The target is the crossover junction endodeoxyribonuclease RuvC from Elusimicrobiota: MDNNALTTVLGIDPGLDRTGWAILTRDKNSNIRLTACGLIHSSKDSALPERLEYIFNEIGKLAEAYKPNHVAMEEMFFLKRAITVSQTIQTRGVILLAAHLKGLNINSYSPKKVKSVICGSGTAGKAQIQRMVQLTLKLTKKPEPDDVADAIAIGICHLKTAPLKEKINLQAEFLAKINAAKQQQIKKK

The starting design is a 66-residue minibinder: MIFQTTTDMDGSVTLTDEDGTERKFPKGEAPRELRRLAARRARSGRSDPPEDRALLAAARRLAARQ

Predicted structure:
Amino acid sequence: MDNNALTTVLGIDPGLDRTGWAILTRDKNSNIRLTACGLIHSSKDSALPERLEYIFNEIGKLAEAYKPNHVAMEEMFFLKRAITVSQTIQTRGVILLAAHLKGLNINSYSPKKVKSVICGSGTAGKAQIQRMVQLTLKLTKKPEPDDVADAIAIGICHLKTAPLKEKINLQAEFLAKINAAKQQQIKKK
Amino acid sequence: MIFQTTTDMDGSVTLTDEDGTERKFPKGEAPRELRRLAARRARSGRSDPPEDRALLAAARRLAARQ
Repeated sequence: MDNNALTTVLGIDPGLDRTGWAILTRDKNSNIRLTACGLIHSSKDSALPERLEYIFNEIGKLAEAYKPNHVAMEEMFFLKRAITVSQTIQTRGVILLAAHLKGLNINSYSPKKVKSVICGSGTAGKAQIQRMVQLTLKLTKKPEPDDVADAIAIGICHLKTAPLKEKINLQAEFLAKINAAKQQQIKKK
Repeated sequence: MIFQTTTDMDGSVTLTDEDGTERKFPKGEAPRELRRLAARRARSGRSDPPEDRALLAAARRLAARQ
């Protein structure tokens, strides 16, 4: 409800078996808070389309419940791939579709970008990322499991890359120009 | 005081608290517990509006039909 300065992102670490997700907000003072996080588990005993449908529905429910402005995921760059990479690509596609249908802005960040933003080094290891997430969010323990930690890191990367004030100002200026143009047309007609 | 939620295709939900303690709920039972937690916090004077909203949002999400 406080729409004056909050930006809300849904960070996603896709996986057919396990999809990590995190809802993070940045307030008007640029403080980043972890609102919610967790996992979506799809059953290996179910057929692939049913698993993908479940993930699609779960992403939609997250979007409805938390009303993020953005979704953020890592970019994928694969040249040689096993079956698990193919399934991750399919899962990513379903998540993108769910986010799009809910009107969310879709953002992708390279693994190097996420590491650089979180740790100051594009070659940071997973343990360093988790420690920096813990420090940034002032958590009493490092985030676990890895899927959730990765989703949180991606969300933080988004919030640090797209400052709240600039985004609000650009949107407000655009809307004001549209409204002014409409008022001029109405008055002259 | 952040709760992680893990949802499974069988409808079960696992809630994990800040200390890593897990509570598993069968299909349909987690939303009631989350609403009870939010109500308890409001009565105790330990209300924190962003956290309370997150608990109620989680309850709404977990109650939603597929």

The binder's first strand pairs with the target strand spanning Cys37 to His41, while its second helix lies across target Trp21 and the helix bearing Glu58, Lys61 and Tyr66. All structures and binding outcomes here are computed, not measured.

Each mutant carries swaps in the parent, the best binder so far, which changes only when a mutant improves on it. Swapped residues are always the binder's, and their contact partners the target's.

## Mutant 1

Problem: Arg60 grazes target Ala65. Quick check on Arg60 to Val: gain, loss, or wash?

Solution: A predicted loss. Valine finds no steady partner, and contacts shift along the binder's helix, suggesting that it sits differently.

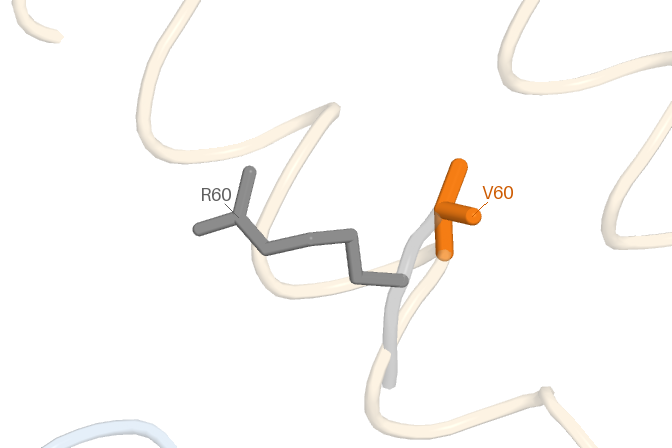
Arg60 to Val, with old side chains gray, new ones orange and target residues blue, though none is near enough to appear here. The close-ups each come from a single predicted structure, whose polar contacts are dashed; the text follows the consensus of the predictions, so the two can differ.

## Mutant 2

Problem: Ala54 rests on target Thr35; Gln66 brushes Asn57 and Lys61. Is Ala54 to Ser with Gln66 to Phe a gain-of-affinity pair?

Solution: No, predicted affinity falls sharply. Neither new residue holds a contact. Losing the fit against Thr35 may matter, but the swaps cannot be separated.

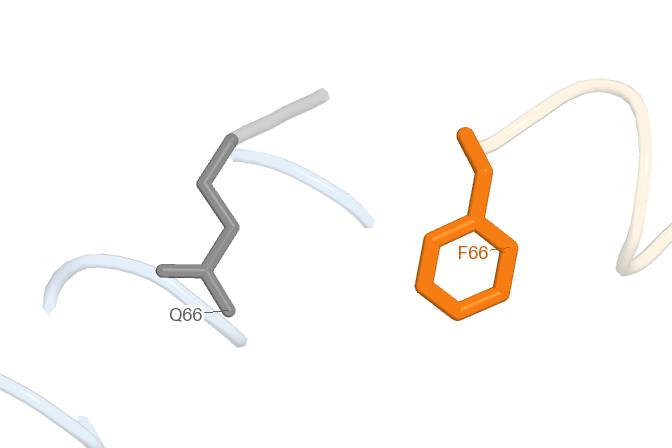
Gln66 to Phe, with no target residue close enough to draw.

## Mutant 3

Problem: Thr6 touches target Leu39; Thr7 hydrogen-bonds to Tyr54 and Glu58. May I ask whether Thr6 to Phe with Thr7 to Tyr is bad news?

Solution: Yes, very bad news for predicted binding. Phe6 keeps Leu39 and Tyr7 reaches Trp21, but threonine's side-chain hydrogen bonds vanish, a plausible cost.

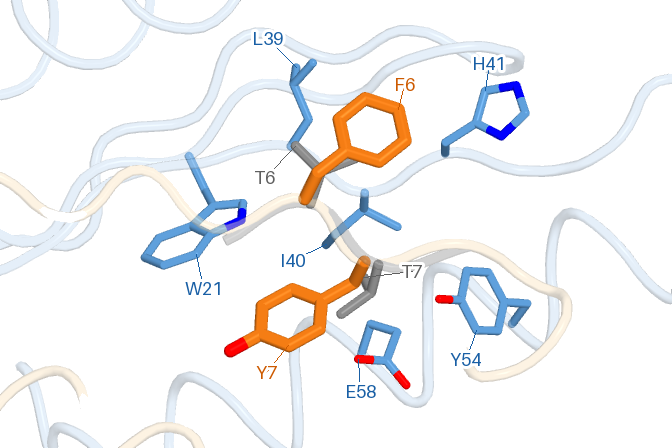
Thr6 to Phe and Thr7 to Tyr, near target Trp21, Leu39, Tyr54 and Glu58.

## Mutant 4

Problem: Thr7 hydrogen-bonds to target Glu58, with which Arg61 forms a salt bridge. State whether Thr7 to Glu with Arg61 to Glu is favourable or unfavourable.

Solution: Strongly unfavourable, as modelled. No reliable binding arrangement emerges; two new acids near Glu58 would probably repel it.

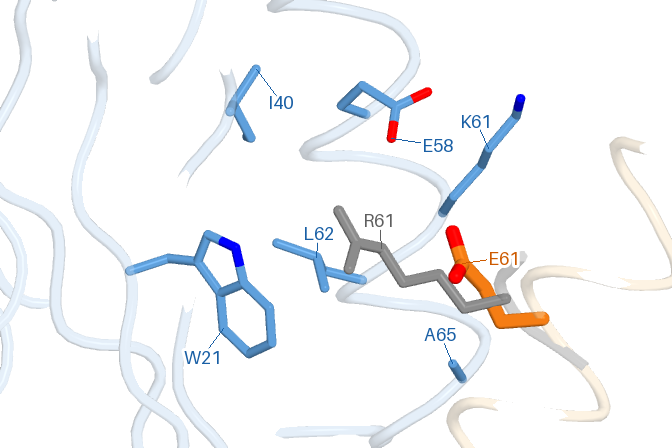
Arg61 to Glu, with target Trp21, Glu58 and Lys61.

## Mutant 5

Problem: Glu18 skims target Thr140 and Lys141; Arg60 grazes Ala65. Glu18 to Arg with Arg60 to Phe: gain, loss, or wash?

Solution: A predicted wash. Arg18 stays peripheral, and Phe60 settles on Glu64 and Ala65, perhaps too exposed to add much.

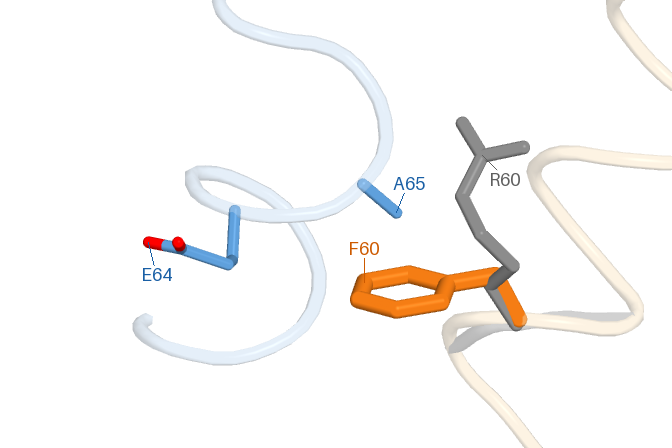
Arg60 to Phe, beside target Glu64 and Ala65.

## Mutant 6

Problem: Thr5 pairs through its backbone with target Cys37 and Leu39. Does Thr5 to Lys raise affinity?

Solution: No, computed affinity drops steeply. Lysine keeps the pairing and meets Trp21, which binder Arg61 leaves. Lysine's charge may suit this spot poorly.

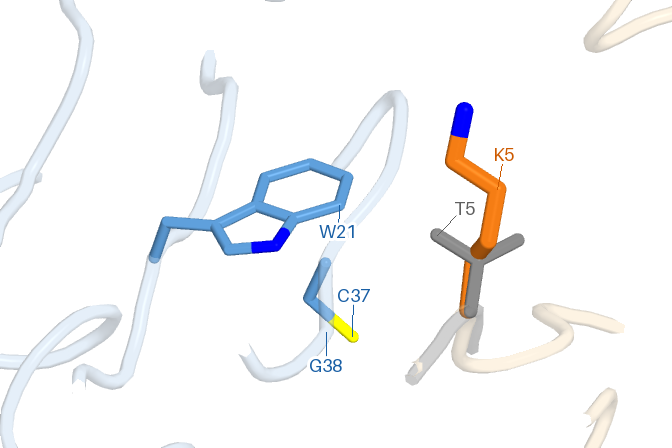
Thr5 to Lys, beside target Trp21, Cys37 and Gly38.

## Mutant 7

Problem: Arg61 contacts target Trp21, Glu58, Lys61, Leu62 and Ala65; Gln66 skims Asn57 and Lys61. Is Arg61 to Val with Gln66 to Arg bad news?

Solution: Yes, predicted binding weakens. Val61 touches only Leu62 and Tyr66. Arg66 adds hydrogen bonds to Asn57 and Lys102, apparently too little to replace the hold on Trp21 and Glu58.

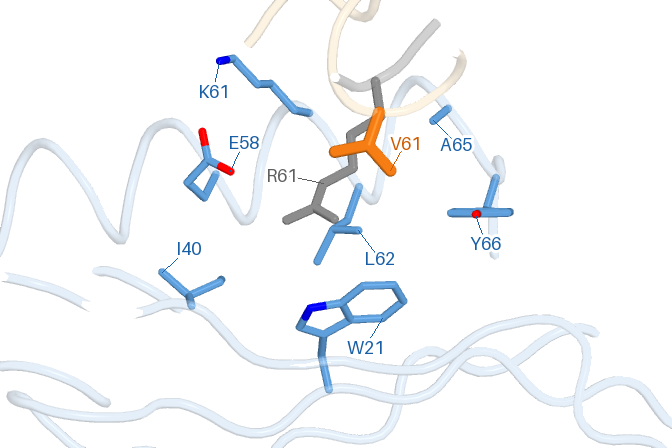
Arg61 to Val, with target Trp21, Glu58, Leu62 and Tyr66.

## Mutant 8

Problem: Thr7 hydrogen-bonds to target Tyr54 and Glu58; Arg65 brushes Lys61. State whether Thr7 to Phe with Arg65 to Lys is favourable or unfavourable.

Solution: Strongly unfavourable, by prediction. Lys65 remains marginal. Phe7 reaches Trp21 and keeps the strand pairing, but lacks the hydroxyl that bonds to Tyr54 and Glu58, the likelier cost.

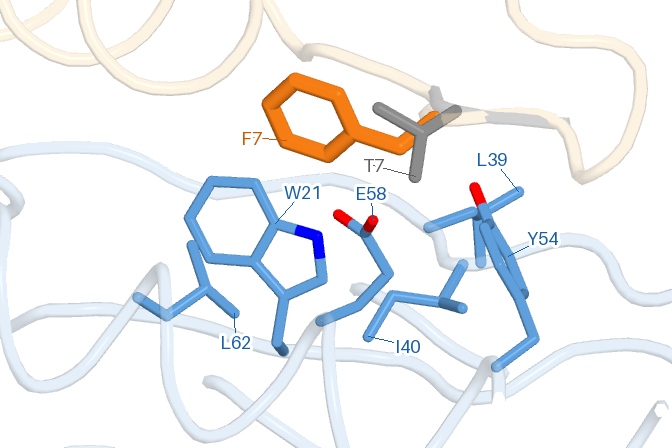
Thr7 to Phe, near target Trp21, Tyr54 and Glu58.

## Mutant 9

Problem: Ala54 rests on target Thr35; Arg61's partners include Trp21 and Glu58. Ala54 to Leu with Arg61 to Lys: gain, loss, or wash?

Solution: A large predicted loss. Leu54 holds no contact, and the new lysine moves to Ala65 and Tyr66. Leucine may be too bulky, or lysine a poor substitute for arginine's broad tip.

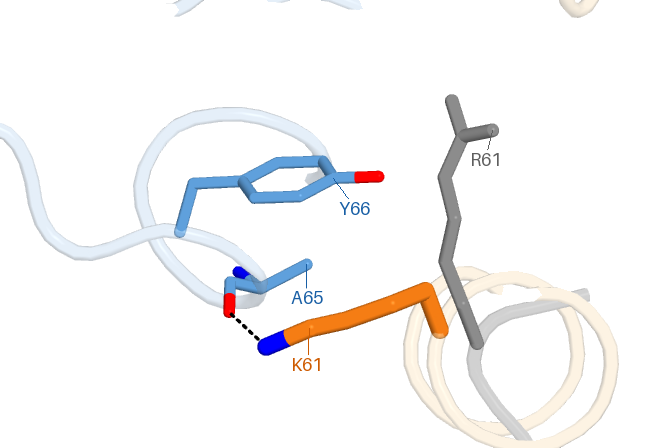
Arg61 to Lys, with target Ala65 and Tyr66.

## Mutant 10

Problem: Thr5 pairs with target Cys37 and Leu39; Ala54 touches Thr35. Is Thr5 to Met with Ala54 to Gln a gain-of-affinity pair?

Solution: No, it reduces predicted affinity. Met5 keeps the pairing, Gln54 shifts to Ala36, and the binder releases target Arg33. Extra bulk at position 54 may displace the helix.

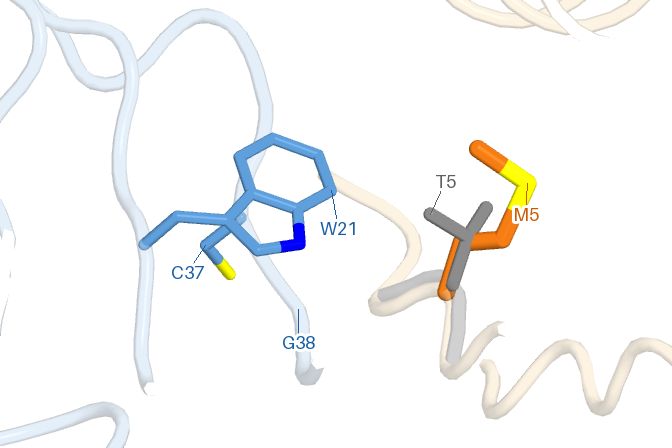
Thr5 to Met, near target Trp21, Cys37 and Gly38.

## Mutant 11

Problem: Thr7 hydrogen-bonds to target Tyr54 and Glu58. May I ask whether Thr7 to Glu alone is bad news?

Solution: Yes, very bad news for modelled binding. Backbone pairing survives, but both side-chain bonds disappear and the new acid sits near Glu58, where repulsion is likely.

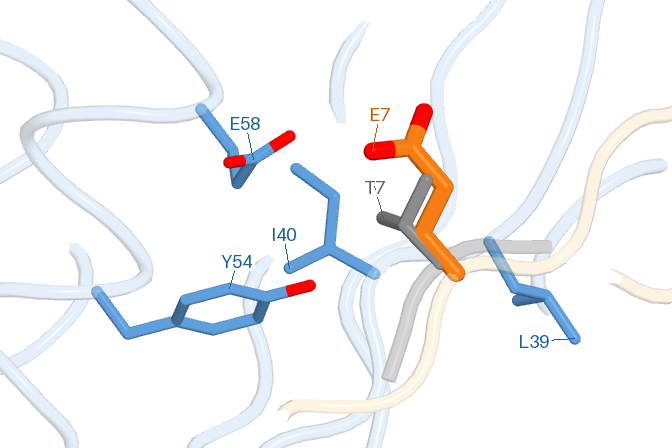
Thr7 to Glu, beside target Tyr54 and Glu58.

## Mutant 12

Problem: Gln4 nestles against target Cys37 and Val148 and hydrogen-bonds to Glu144's backbone. State whether Gln4 to Arg is favourable or unfavourable.

Solution: Strongly unfavourable in the prediction, which yields no dependable placement. Arginine may be too long for glutamine's niche.

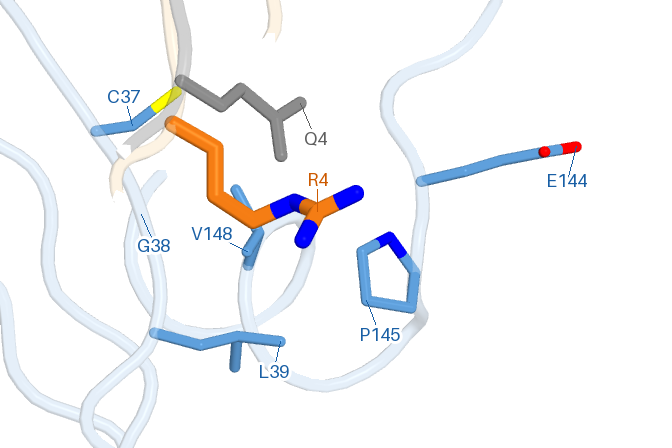
Gln4 to Arg, overlaid on the parent's pose, with target Cys37, Glu144 and Val148.

## Mutant 13

Problem: Ala57 lies against target Tyr66. Quick check on Ala57 to Ser: gain, loss, or wash?

Solution: A predicted loss. Serine leaves Tyr66, and salt bridges to target Arg33 and Glu58 disappear. A nonpolar methyl probably seats the helix better on that ring.

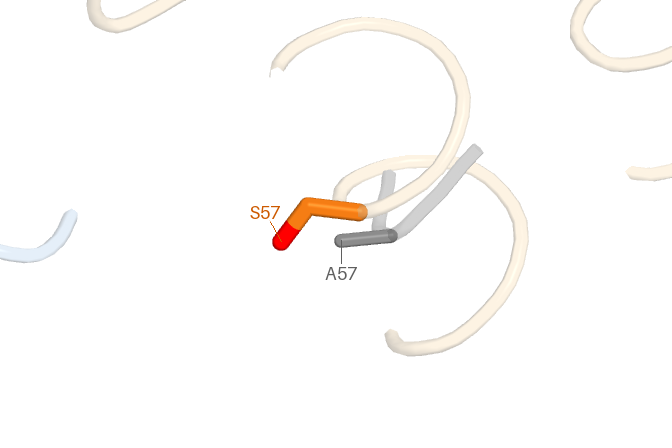
Ala57 to Ser, with no target residue close enough to draw.

## Mutant 14

Problem: Asp8 touches target His41, and its backbone hydrogen-bonds to Tyr54. Is Asp8 to Glu a gain-of-affinity swap?

Solution: Yes, predicted affinity improves, making this the parent. Glu8 keeps both contacts and adds a hydrogen bond to His41, probably through its longer reach. That apparently outweighs binder Met9 losing its backbone bond to the same histidine.

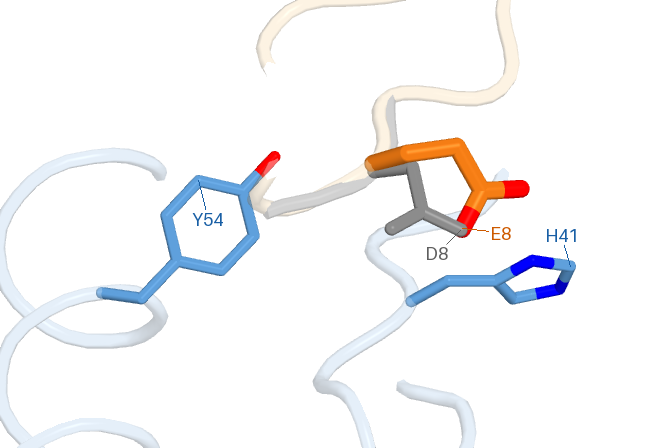
Asp8 to Glu, beside target His41 and Tyr54.

## Mutant 15

Problem: Arg61 lies on target Trp21 and salt-bridges Glu58; Gln66 now rests on Asn57 and Lys61. Is Arg61 to Tyr with Gln66 to Asp bad news?

Solution: No, it is good news for predicted binding, and both swaps join the parent. Tyr61 covers Trp21, Lys61, Leu62 and Tyr66 while hydrogen-bonding to Glu58. Asp66 salt-bridges target Lys61, despite nearby Glu58. Either swap could supply the gain.

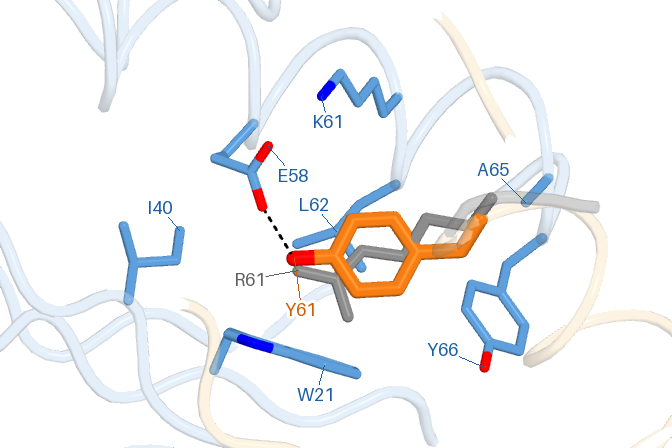
Arg61 to Tyr, with target Trp21, Glu58, Leu62 and Tyr66.

## Mutant 16

Problem: Arg65 grazes target Lys61. State whether Arg65 to Glu is favourable or unfavourable.

Solution: Neither; it looks neutral in the model, so the parent stays. Glu65 also only brushes Lys61, probably too loosely for charge to matter.

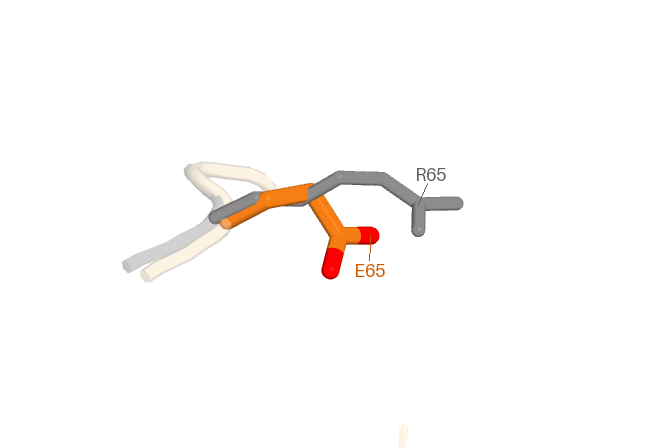
Arg65 to Glu, with no target residue close enough to draw.

## Mutant 17

Problem: Thr5 pairs with target Cys37 and Leu39; Ala64 touches Lys61. Thr5 to Met with Ala64 to Ile: gain, loss, or wash?

Solution: A predicted wash, and neither is kept. Met5 gains Trp21 and Ile64 gains Glu64, while binder Ile2 leaves target Leu34. The contacts do not explain why the added packing brings nothing.

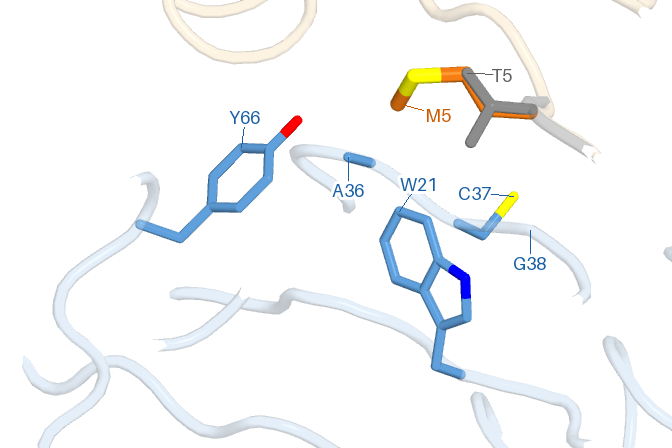
Thr5 to Met, near target Trp21, Cys37 and Tyr66.

## Mutant 18

Problem: Thr5 pairs with target Cys37 and Leu39; Pro50 now scarcely reaches Arg33. Does Thr5 to Ile with Pro50 to Phe raise affinity?

Solution: Yes, computed affinity improves, and both are kept. Ile5 adds Trp21, Phe50 spreads over Arg33, Leu34 and Thr35, and binder Asp48 regains its salt bridge with Arg33. Added nonpolar packing probably helps, though neither swap is isolated.

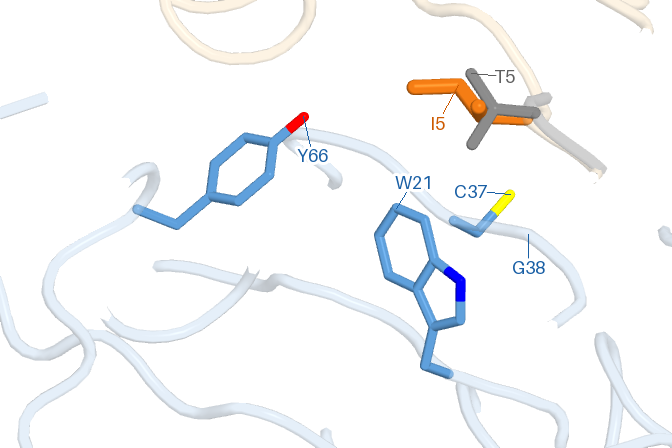
Thr5 to Ile, near target Trp21, Cys37 and Tyr66.

## What the target wants

The best design is mutant 18, predicted to bind far better than the start: MIFQITTEMDGSVTLTDEDGTERKFPKGEAPRELRRLAARRARSGRSDPFEDRALLAAARYLAARD

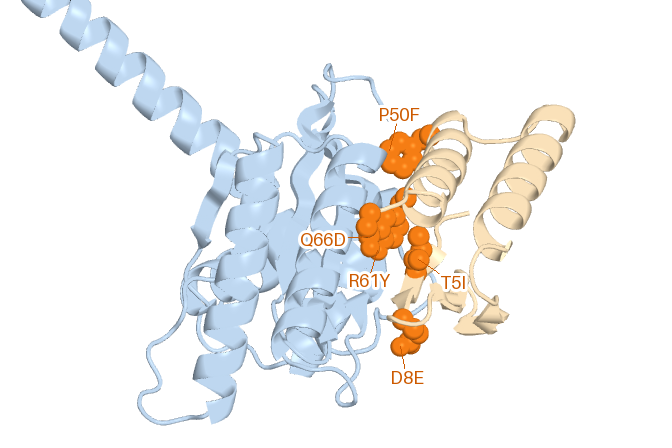
The final complex, target pale blue and binder pale orange, with Ile5, Glu8, Phe50, Tyr61 and Asp66 as orange spheres.

The predictions favour a binder strand paired along target Cys37 to His41. On it, they favour glutamine at position 4, threonine at 7 for target Tyr54 and Glu58, and glutamate at 8 for target His41. Binder Met9 packs broadly but goes untested.

Along the binder's helix, they favour alanines at 54 and 57, and a side chain at 61, such as tyrosine, that both covers target Trp21 and bonds to Glu58. Nonpolar Ile5, aromatic Phe50 and acidic Asp66 also suit the binder, though like Tyr61 they are tested only in pairs.

They disfavour acids or aromatic rings at binder position 7, positive charges at 4 or 5, and polar or bulky replacements for those alanines. Swaps at 18, 60, 64 and 65 bring no predicted gain.